# Mutating a minibinder against a Pseudomonas Sel1 repeat protein

The starting design was a 91-residue minibinder that laid four strands and their loops against the helices and loops of its target, a Sel1 repeat family protein from Pseudomonas. All structures were computed, and every effect reflects a prediction model's interface score rather than a measurement.

Target sequence: MDDDVIIAKAQELLDSGSAREAHLLIQPLLNASQPDALFLYSTYSVDRNESNEEFERRSIALLTKASTLGHAGATFVLTGYYDSGDMVLMDKPYVAQLCKRAADGGHITAKLIHGLDLFYGANGIRQEKAMGRRLVEEAAQDGVDGALERLQELDSR

Starting binder: GVDYEVVRVPKLNDGTVKVSLLLNLTADEQEKLVEEGVVEKKLKEIKPVKSSRVRILHPLIVILIFVFEGELKDTKDVVDEVIKGVNEIVA

The two are predicted to dock like this:
């Protein structure tokens, strides 16, 4: 069975409140460290004794592993943790690196953010105006709301 | 209304769902929305919502995080109510 079909079915089970059944369904993918399964398991618990703090720490560990394996969505979620210092030490330069990695992996909102960093030379990113503008344009073409307005703003400079 | 994207929706063991929304705002909207306590006060009016916070990720790109009591299947309806509240704040 295709991994995407398994993940989609697991999400349907989670949505209906059947977390234990969803977890059993994706167990082979988890054992294989399949990145989409790692990302999904970061969103639920099957251990009634797991505290919210334990859940968040396990989530960050799972997101980090999925990110290392190239999962763009997990990489983008990690930016929130490192930008705020929630459960991790705040690391703004690392946020920019994660955002670049998520953008390289196709995360459309990360393309907008990284594109702006490139255009302005912000957040420790060396200024590359042409590349920055190109990423903002791609984000607009990919349907990121507000990206077109940002692109027009860049062009007025 | 405000442009938004649902980033992640984990279900927690305490019977709550945590929702991260990414908002693309005008400068005027951001100024109104990030004013201390404004979002939390407004979203308190939405019964399943237990807590919320706002964080600036990049100029004009804001993360709104809220927690609600319910099930994953309720998420769309709660997000609709939260976004309605956000639209009232930035109007």
């Amino acid at each position: 069975m295709d991994d995407d079909v398994i993940i989609a079915k697991a999400q349907e089970l989670l949505d209906s409140g059947s977390a234990r059944e969803a977890h059993l369904l994706i167990q082979p993918l988890l054992n294989a460290s399949q990145p989409d399964a790692l990302f999904l398991y970061s969103t639920y618990s099957v251990d009634r004794n797991e505290s919210n703090e334990e859940f968040e720490r396990r989530s960050i560990a799972l997101l980090t592993k999925a990110s290392t394996l190239g999962h763009a969505g997990a990489t983008f979620v990690l930016t929130g943790y490192y930008d705020s210092g929630d459960m991790v030490l705040m690391d703004k330069p690392y946020v920019a690196q994660l955002c670049k990695r998520a953008a390289d992996g196709g995360h459309i909102t990360a393309k907008l953010i990284h594109g702006l960093d490139l255009f302005y030379g912000a957040n420790g990113i060396r200024q590359e105006k042409a590349m920055g503008r190109r990423l903002v344009e791609e984000a607009a073409q990919d349907g990121v709301d507000g990206a077109l307005e940002r692109l027009q703003e860049l062009d007025s400079r | 209304g405000v442009d938004y994207e649902v980033v992640r929706v984990p279900k927690l063991n305490d019977g709550t769902v945590k929702v991260s929304l990414l908002l693309n705002l005008t400068a005027d909207e951001q100024e109104k929305l990030v004013e201390e306590g404004v979002v939390e006060k407004k979203l308190k009016e939405i019964k399943p919502v237990k807590s919320s916070r706002v964080r600036i990720l990049h100029p004009l790109i804001v993360i709104l995080i809220f927690v609600f009591e319910g099930e994953l299947k309720d998420t769309k309806d709660v997000v609709d109510e939260v976004i309605k509240g956000v639209n009232e704040i930035v109007a």

The binder loop from Pro10 to Asp14 lay along target Thr43, Ser45, Asn52 and Phe55. Binder Val7, Leu22 and Leu57 gathered around target Phe76, while binder His58 and Ile61 covered a hydrophobic patch at target Leu112, Ile113 and Leu116.

## Glu5His and Asn13His

Mutating binder glutamate 5 to histidine and asparagine 13 to histidine gave a design that ranked far lower than the start. Glu5 had hydrogen-bonded to target Thr109, and Asn13 to target Ser45 and the backbone of Asp47 and Glu50. The variant could not be placed reliably, so disruption of those bonds was only a plausible cause.

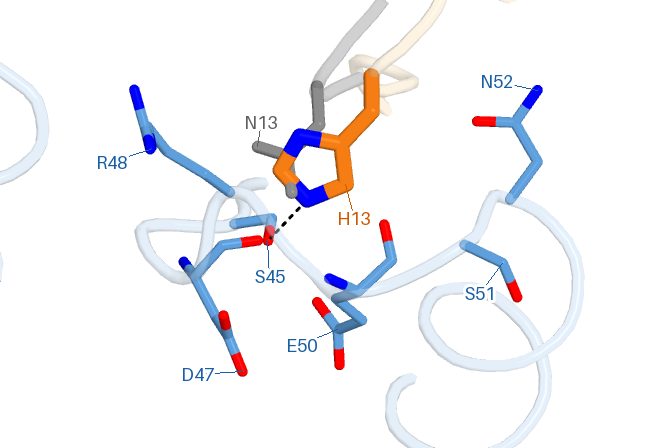
Asparagine 13 to histidine, with the old side chain gray, the new one orange and target residues, including Ser45, Asp47 and Glu50, blue. The close-ups each come from a single predicted structure, whose polar contacts are dashed; some don't hold up in repeat predictions, and the text doesn't count them.

## Asp3Asn, Arg8Lys, Asp14Asn and Leu22Ile

Together, aspartate 3 to asparagine, arginine 8 to lysine, aspartate 14 to asparagine and leucine 22 to isoleucine were far inferior to the start by the score. Although conservative, these mutations put several contacts at risk, including hydrogen bonds from Arg8 to the target's Ser42 backbone and from Asp14 to target Asn52. No dependable complex emerged to show which mattered.

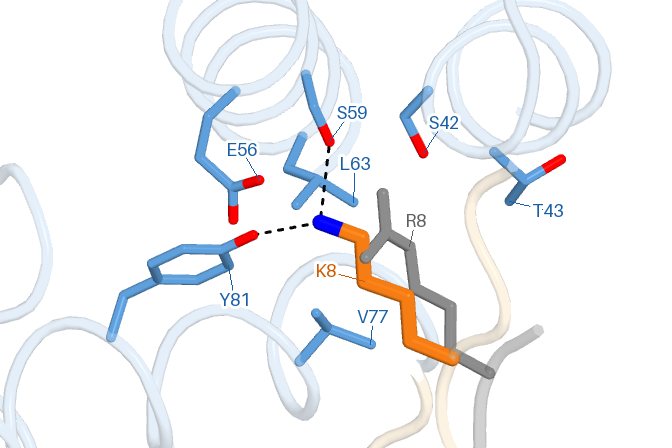
Arginine 8 to lysine, near target Ser42, Val77 and Tyr81.

## Asp3Arg and Pro10Leu

With aspartate 3 to arginine and proline 10 to leucine, the design was predicted to bind more tightly and became the current lead. Asp3 had sat near the like charge of target Asp145, whereas Arg3 packed there and formed a salt bridge with target Glu149. Leu10 kept proline's contacts with target Thr43 and Phe55. Better charge matching may have helped, though neither mutation was tested alone.

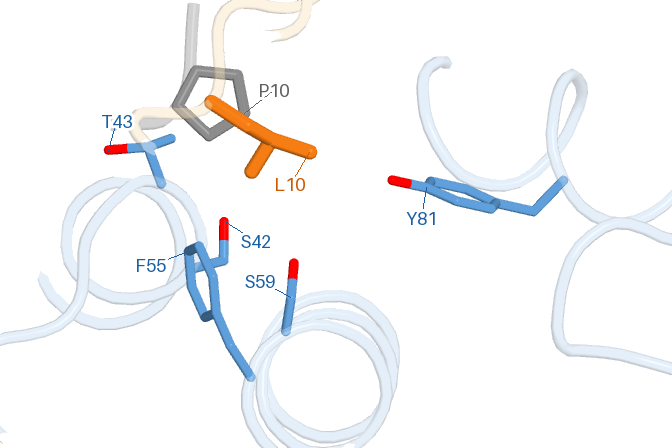
Proline 10 to leucine, beside target Thr43 and Phe55.

## Arg8Leu and Leu12Tyr

The design carrying arginine 8 to leucine and leucine 12 to tyrosine ranked far lower than the current lead, and its placement was uncertain. Arg8 had hydrogen-bonded to target Ser42 and Ser59, which a leucine side chain cannot do. Leu12 had rested on target Asn52 and Phe55. This design alone could not separate the two effects.

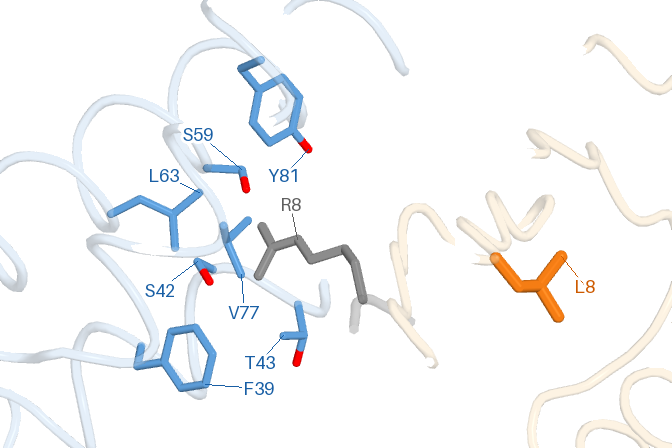
Arginine 8 to leucine, overlaid on the earlier pose near target Ser42, Ser59 and Val77.

## Leu12Tyr and Ile61Phe

Pairing leucine 12 to tyrosine with isoleucine 61 to phenylalanine proved far superior by the score, and both were carried forward. Tyr12 kept leucine's contacts and added packing and a hydrogen bond with target Glu56. Phe61 still covered the hydrophobic patch and also reached target Arg150. Both rings plausibly filled their sites better. The result also suggested that Leu8 had been the previous design's liability.

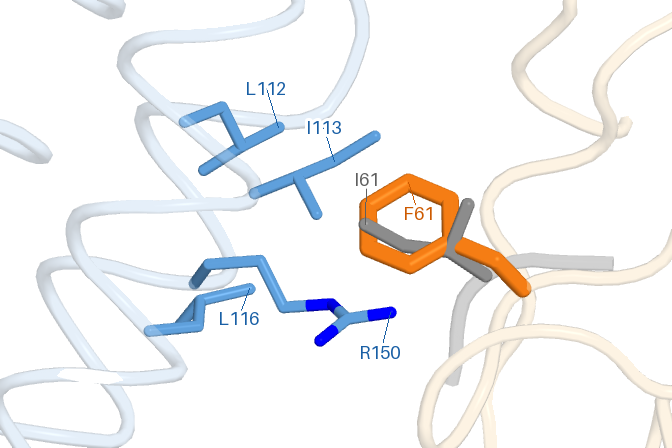
Isoleucine 61 to phenylalanine, against target Leu112, Ile113, Leu116 and Arg150.

## Arg8Ile, Arg55Ser, His58Ser and Pro59Ile

After arginine 8 to isoleucine, arginine 55 to serine, histidine 58 to serine and proline 59 to isoleucine, the design was predicted to bind far more weakly. In the current lead, Arg8 had hydrogen-bonded to target Ser42, Ser59 and Tyr81, Arg55 to the target's Ser84 backbone, and His58 to target Asn123. Removing all three side chains may have cost too much, but there was no trustworthy pose to inspect.

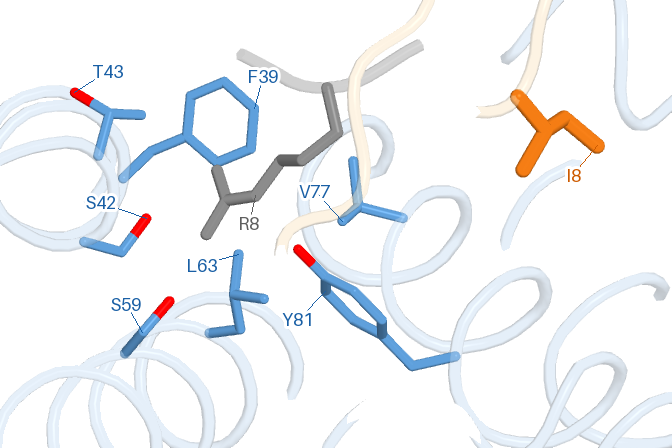
Arginine 8 to isoleucine, overlaid on the earlier pose near target Ser42, Ser59 and Tyr81.

## Glu5Tyr, Lys18His, Leu25Tyr and His58Gln

The combination of glutamate 5 to tyrosine, lysine 18 to histidine, leucine 25 to tyrosine and histidine 58 to glutamine ranked lower. Tyr5 packed against target Thr109 and Val144, and position 25 stayed peripheral. However, His18 lost lysine's salt bridges to target Glu56 and Asp86, and Gln58 gave up target Ile113 and Asn123. Those losses probably outweighed the new packing.

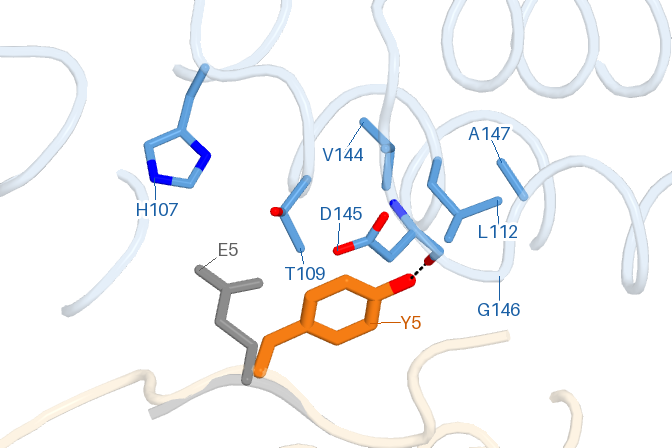
Glutamate 5 to tyrosine, near target Thr109, Val144 and Asp145.

## Tyr12Phe and Asn13Asp

Changing tyrosine 12 to phenylalanine and asparagine 13 to aspartate weakened predicted binding. Phe12 preserved the packing but lacked the hydroxyl that bonded to target Glu56. Asp13 lost the hydrogen bonds to target Ser45, Asp47 and Glu50. Each mutation removed a hydrogen bond donor, a likely disadvantage against this acidic surface.

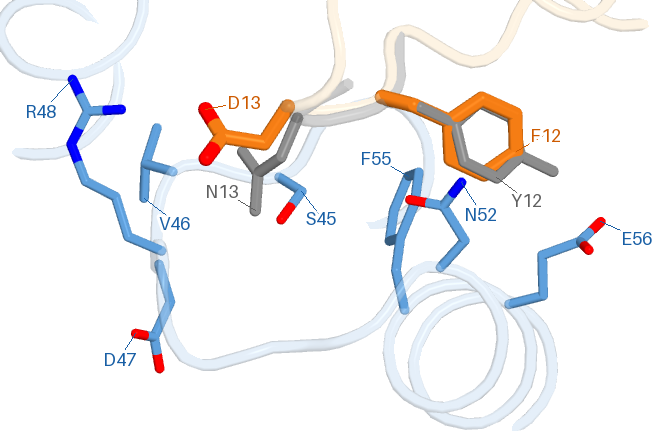
Tyrosine 12 to phenylalanine and asparagine 13 to aspartate, with target Ser45, Asp47, Phe55 and Glu56.

## Tyr12Leu, Arg53Lys, Leu60Phe and Phe61Tyr

A design with tyrosine 12 to leucine, arginine 53 to lysine, leucine 60 to phenylalanine and phenylalanine 61 to tyrosine was far inferior by the score. Leu12 no longer reached target Glu56, Lys53 lost arginine's salt bridge to target Asp86, and Tyr61 lost contact with target Arg150. Phe60 spread onto target Leu116, Tyr120 and Glu153, apparently without compensating.

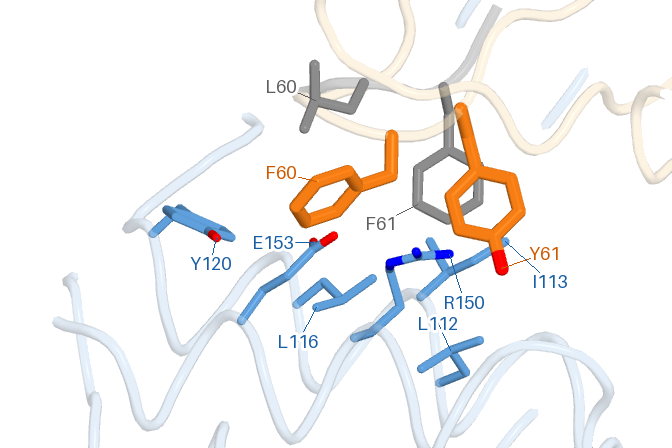
Leucine 60 to phenylalanine and phenylalanine 61 to tyrosine, near target Leu116, Tyr120 and Arg150.

## Arg3Tyr and Leu10Ala

With arginine 3 to tyrosine and leucine 10 to alanine, the binder ranked lower. Tyr3 gained a hydrogen bond to target Glu149, but the small Ala10 fell short of target Met87. Nearby, binder Arg8 lost contacts with target Ser42 and Leu63, suggesting a looser fit in that region.

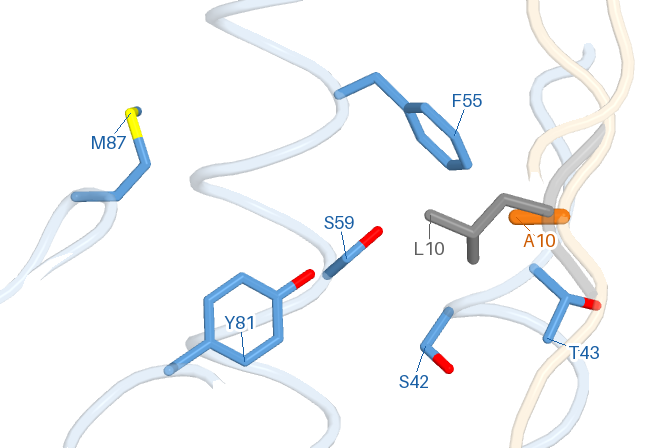
Leucine 10 to alanine, beside target Thr43, Phe55 and Met87.

## Arg8Thr, Leu10Pro, Arg55Ser and Leu60Gly

Combining arginine 8 to threonine, leucine 10 to proline, arginine 55 to serine and leucine 60 to glycine gave a design that ranked higher and became the current lead. Thr8 kept only target Val77, Pro10 sat on target Thr43 and Phe55, and Gly60 merely grazed target Arg150. Meanwhile, Ser55 hydrogen-bonded to target Asp83, and binder Arg3 gained salt bridges to target Asp145 and Glu149.

Smaller side chains may have let the binder settle differently. Arg8's hydrogen bonds were dispensable here, so their loss could not fully explain the earlier setbacks.

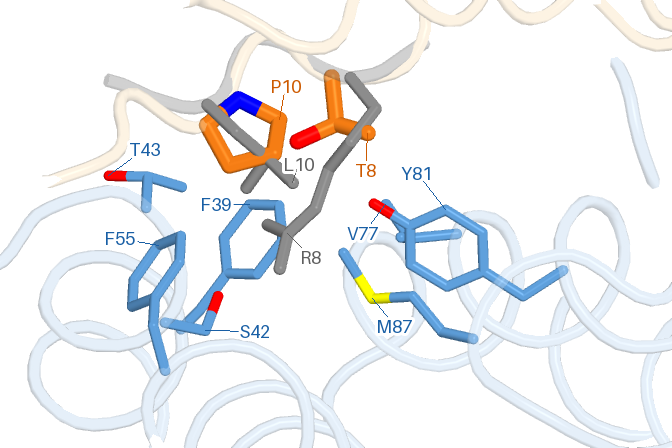
Arginine 8 to threonine and leucine 10 to proline, near target Thr43, Phe55 and Val77.

## Arg3His, Tyr12Met, Leu22Phe and Arg53Tyr

Arginine 3 to histidine, tyrosine 12 to methionine, leucine 22 to phenylalanine and arginine 53 to tyrosine yielded a design predicted to bind more weakly than the new lead. Phe22 added packing on target Thr109 and Ile113, but Met12 retained only target Phe55. Salt bridges at binder positions 3 and 53 gave way to hydrogen bonds, possibly a poor trade beside acidic residues.

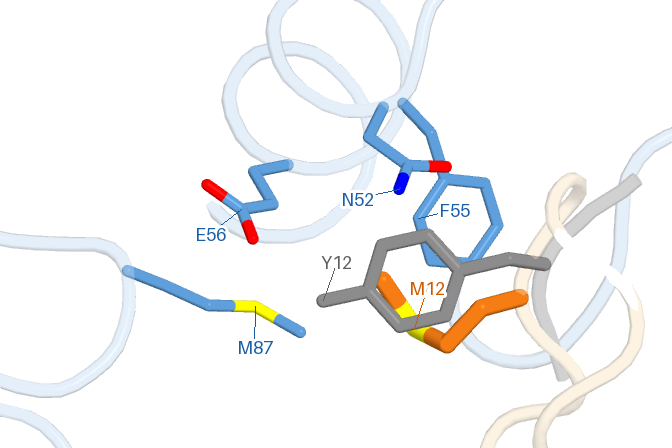
Tyrosine 12 to methionine, with target Asn52, Phe55 and Glu56.

## Arg3Tyr and Lys73Ile

Mutating arginine 3 to tyrosine and lysine 73 to isoleucine left the ranking about level, and the current lead stayed. Tyr3 replaced the salt bridges with packing and a hydrogen bond at target Glu149, while position 73 made no lasting contact either way. This hinted that Ala10 had caused the earlier decline with Tyr3, although the backgrounds differed.

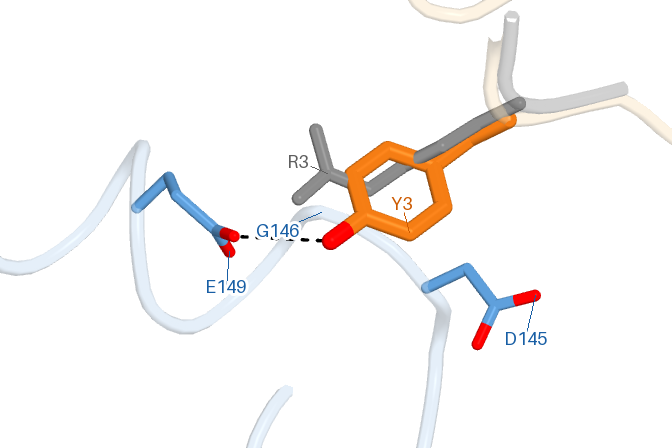
Arginine 3 to tyrosine, beside target Asp145, Gly146 and Glu149.

## Thr8Asn and Ile63Trp

Threonine 8 to asparagine with isoleucine 63 to tryptophan was roughly equivalent by the score and was not kept. Asn8 added a hydrogen bond to target Tyr81, and Trp63 extended from target Gly80 onto Phe76, Thr79 and Asp83. Packing lost at binder Glu5, Lys18 and Arg53 may have offset these gains.

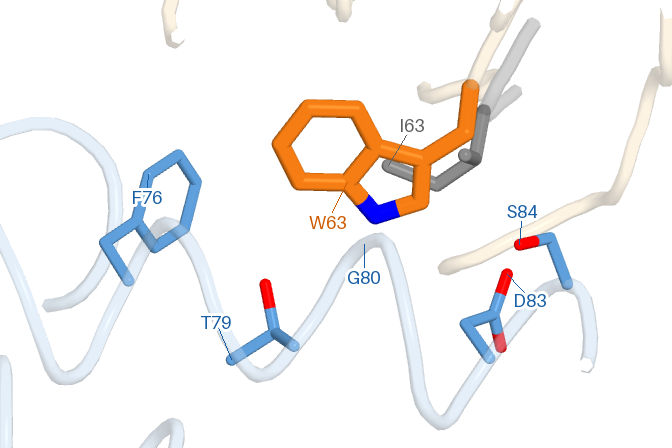
Isoleucine 63 to tryptophan, against target Phe76, Thr79, Gly80 and Asp83.

## Tyr12Asn and Phe61Val

The design with tyrosine 12 to asparagine and phenylalanine 61 to valine ranked lower. Asn12 hydrogen-bonded to target Asn52 but lost target Glu56, and Val61 touched only target Ile113. The shorter side chains probably covered too little of the surface the rings had occupied.

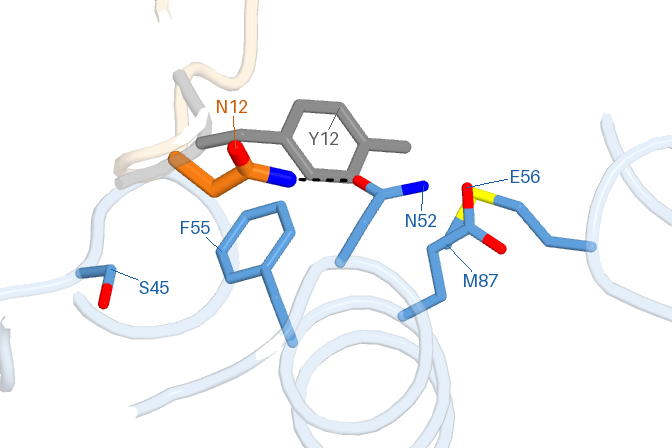
Tyrosine 12 to asparagine, near target Asn52, Phe55 and Glu56.

## The best design and what the predictions favor

The best design ranked far higher than the start and had a confidently predicted interface. It differed from the start by Arg3, Thr8, Tyr12, Ser55, Gly60 and Phe61.

Final binder: GVRYEVVTVPKYNDGTVKVSLLLNLTADEQEKLVEEGVVEKKLKEIKPVKSSRVSILHPGFVILIFVFEGELKDTKDVVDEVIKGVNEIVA

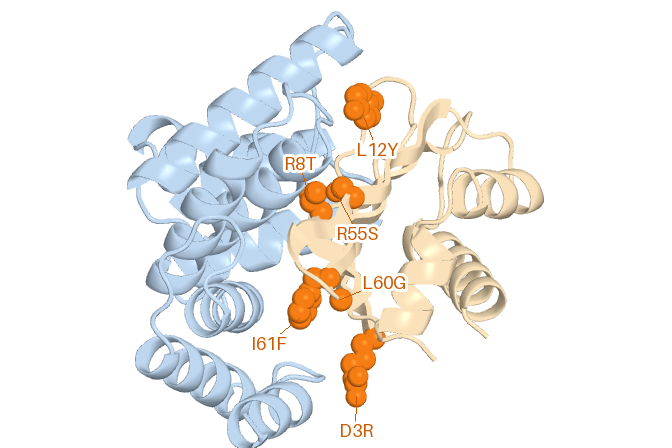
The final complex, with the target pale blue, the binder pale orange and side chains that differ from the start as orange spheres.

The predictions favor aromatic side chains at two binder positions: tyrosine at 12, packing on target Phe55 and bonding to Glu56, and phenylalanine at 61, covering the target's hydrophobic patch. Between them, binder Val7, Leu22 and Leu57 supply nonpolar packing around target Phe76.

The target's acidic regions appear to prefer donors and positive charges, supplied by binder Asn13, Lys18 and Arg53, with arginine or tyrosine at position 3. Small polar residues suited binder positions 8 and 55 in the final combination.

Designs that removed the donors at 12 and 13, shrank the rings, or placed leucine, isoleucine or lysine at 8 ranked lower, always with several mutations at once. Extra bulk at binder positions 5, 22, 60 and 63 added contacts, but none of those designs improved predicted binding.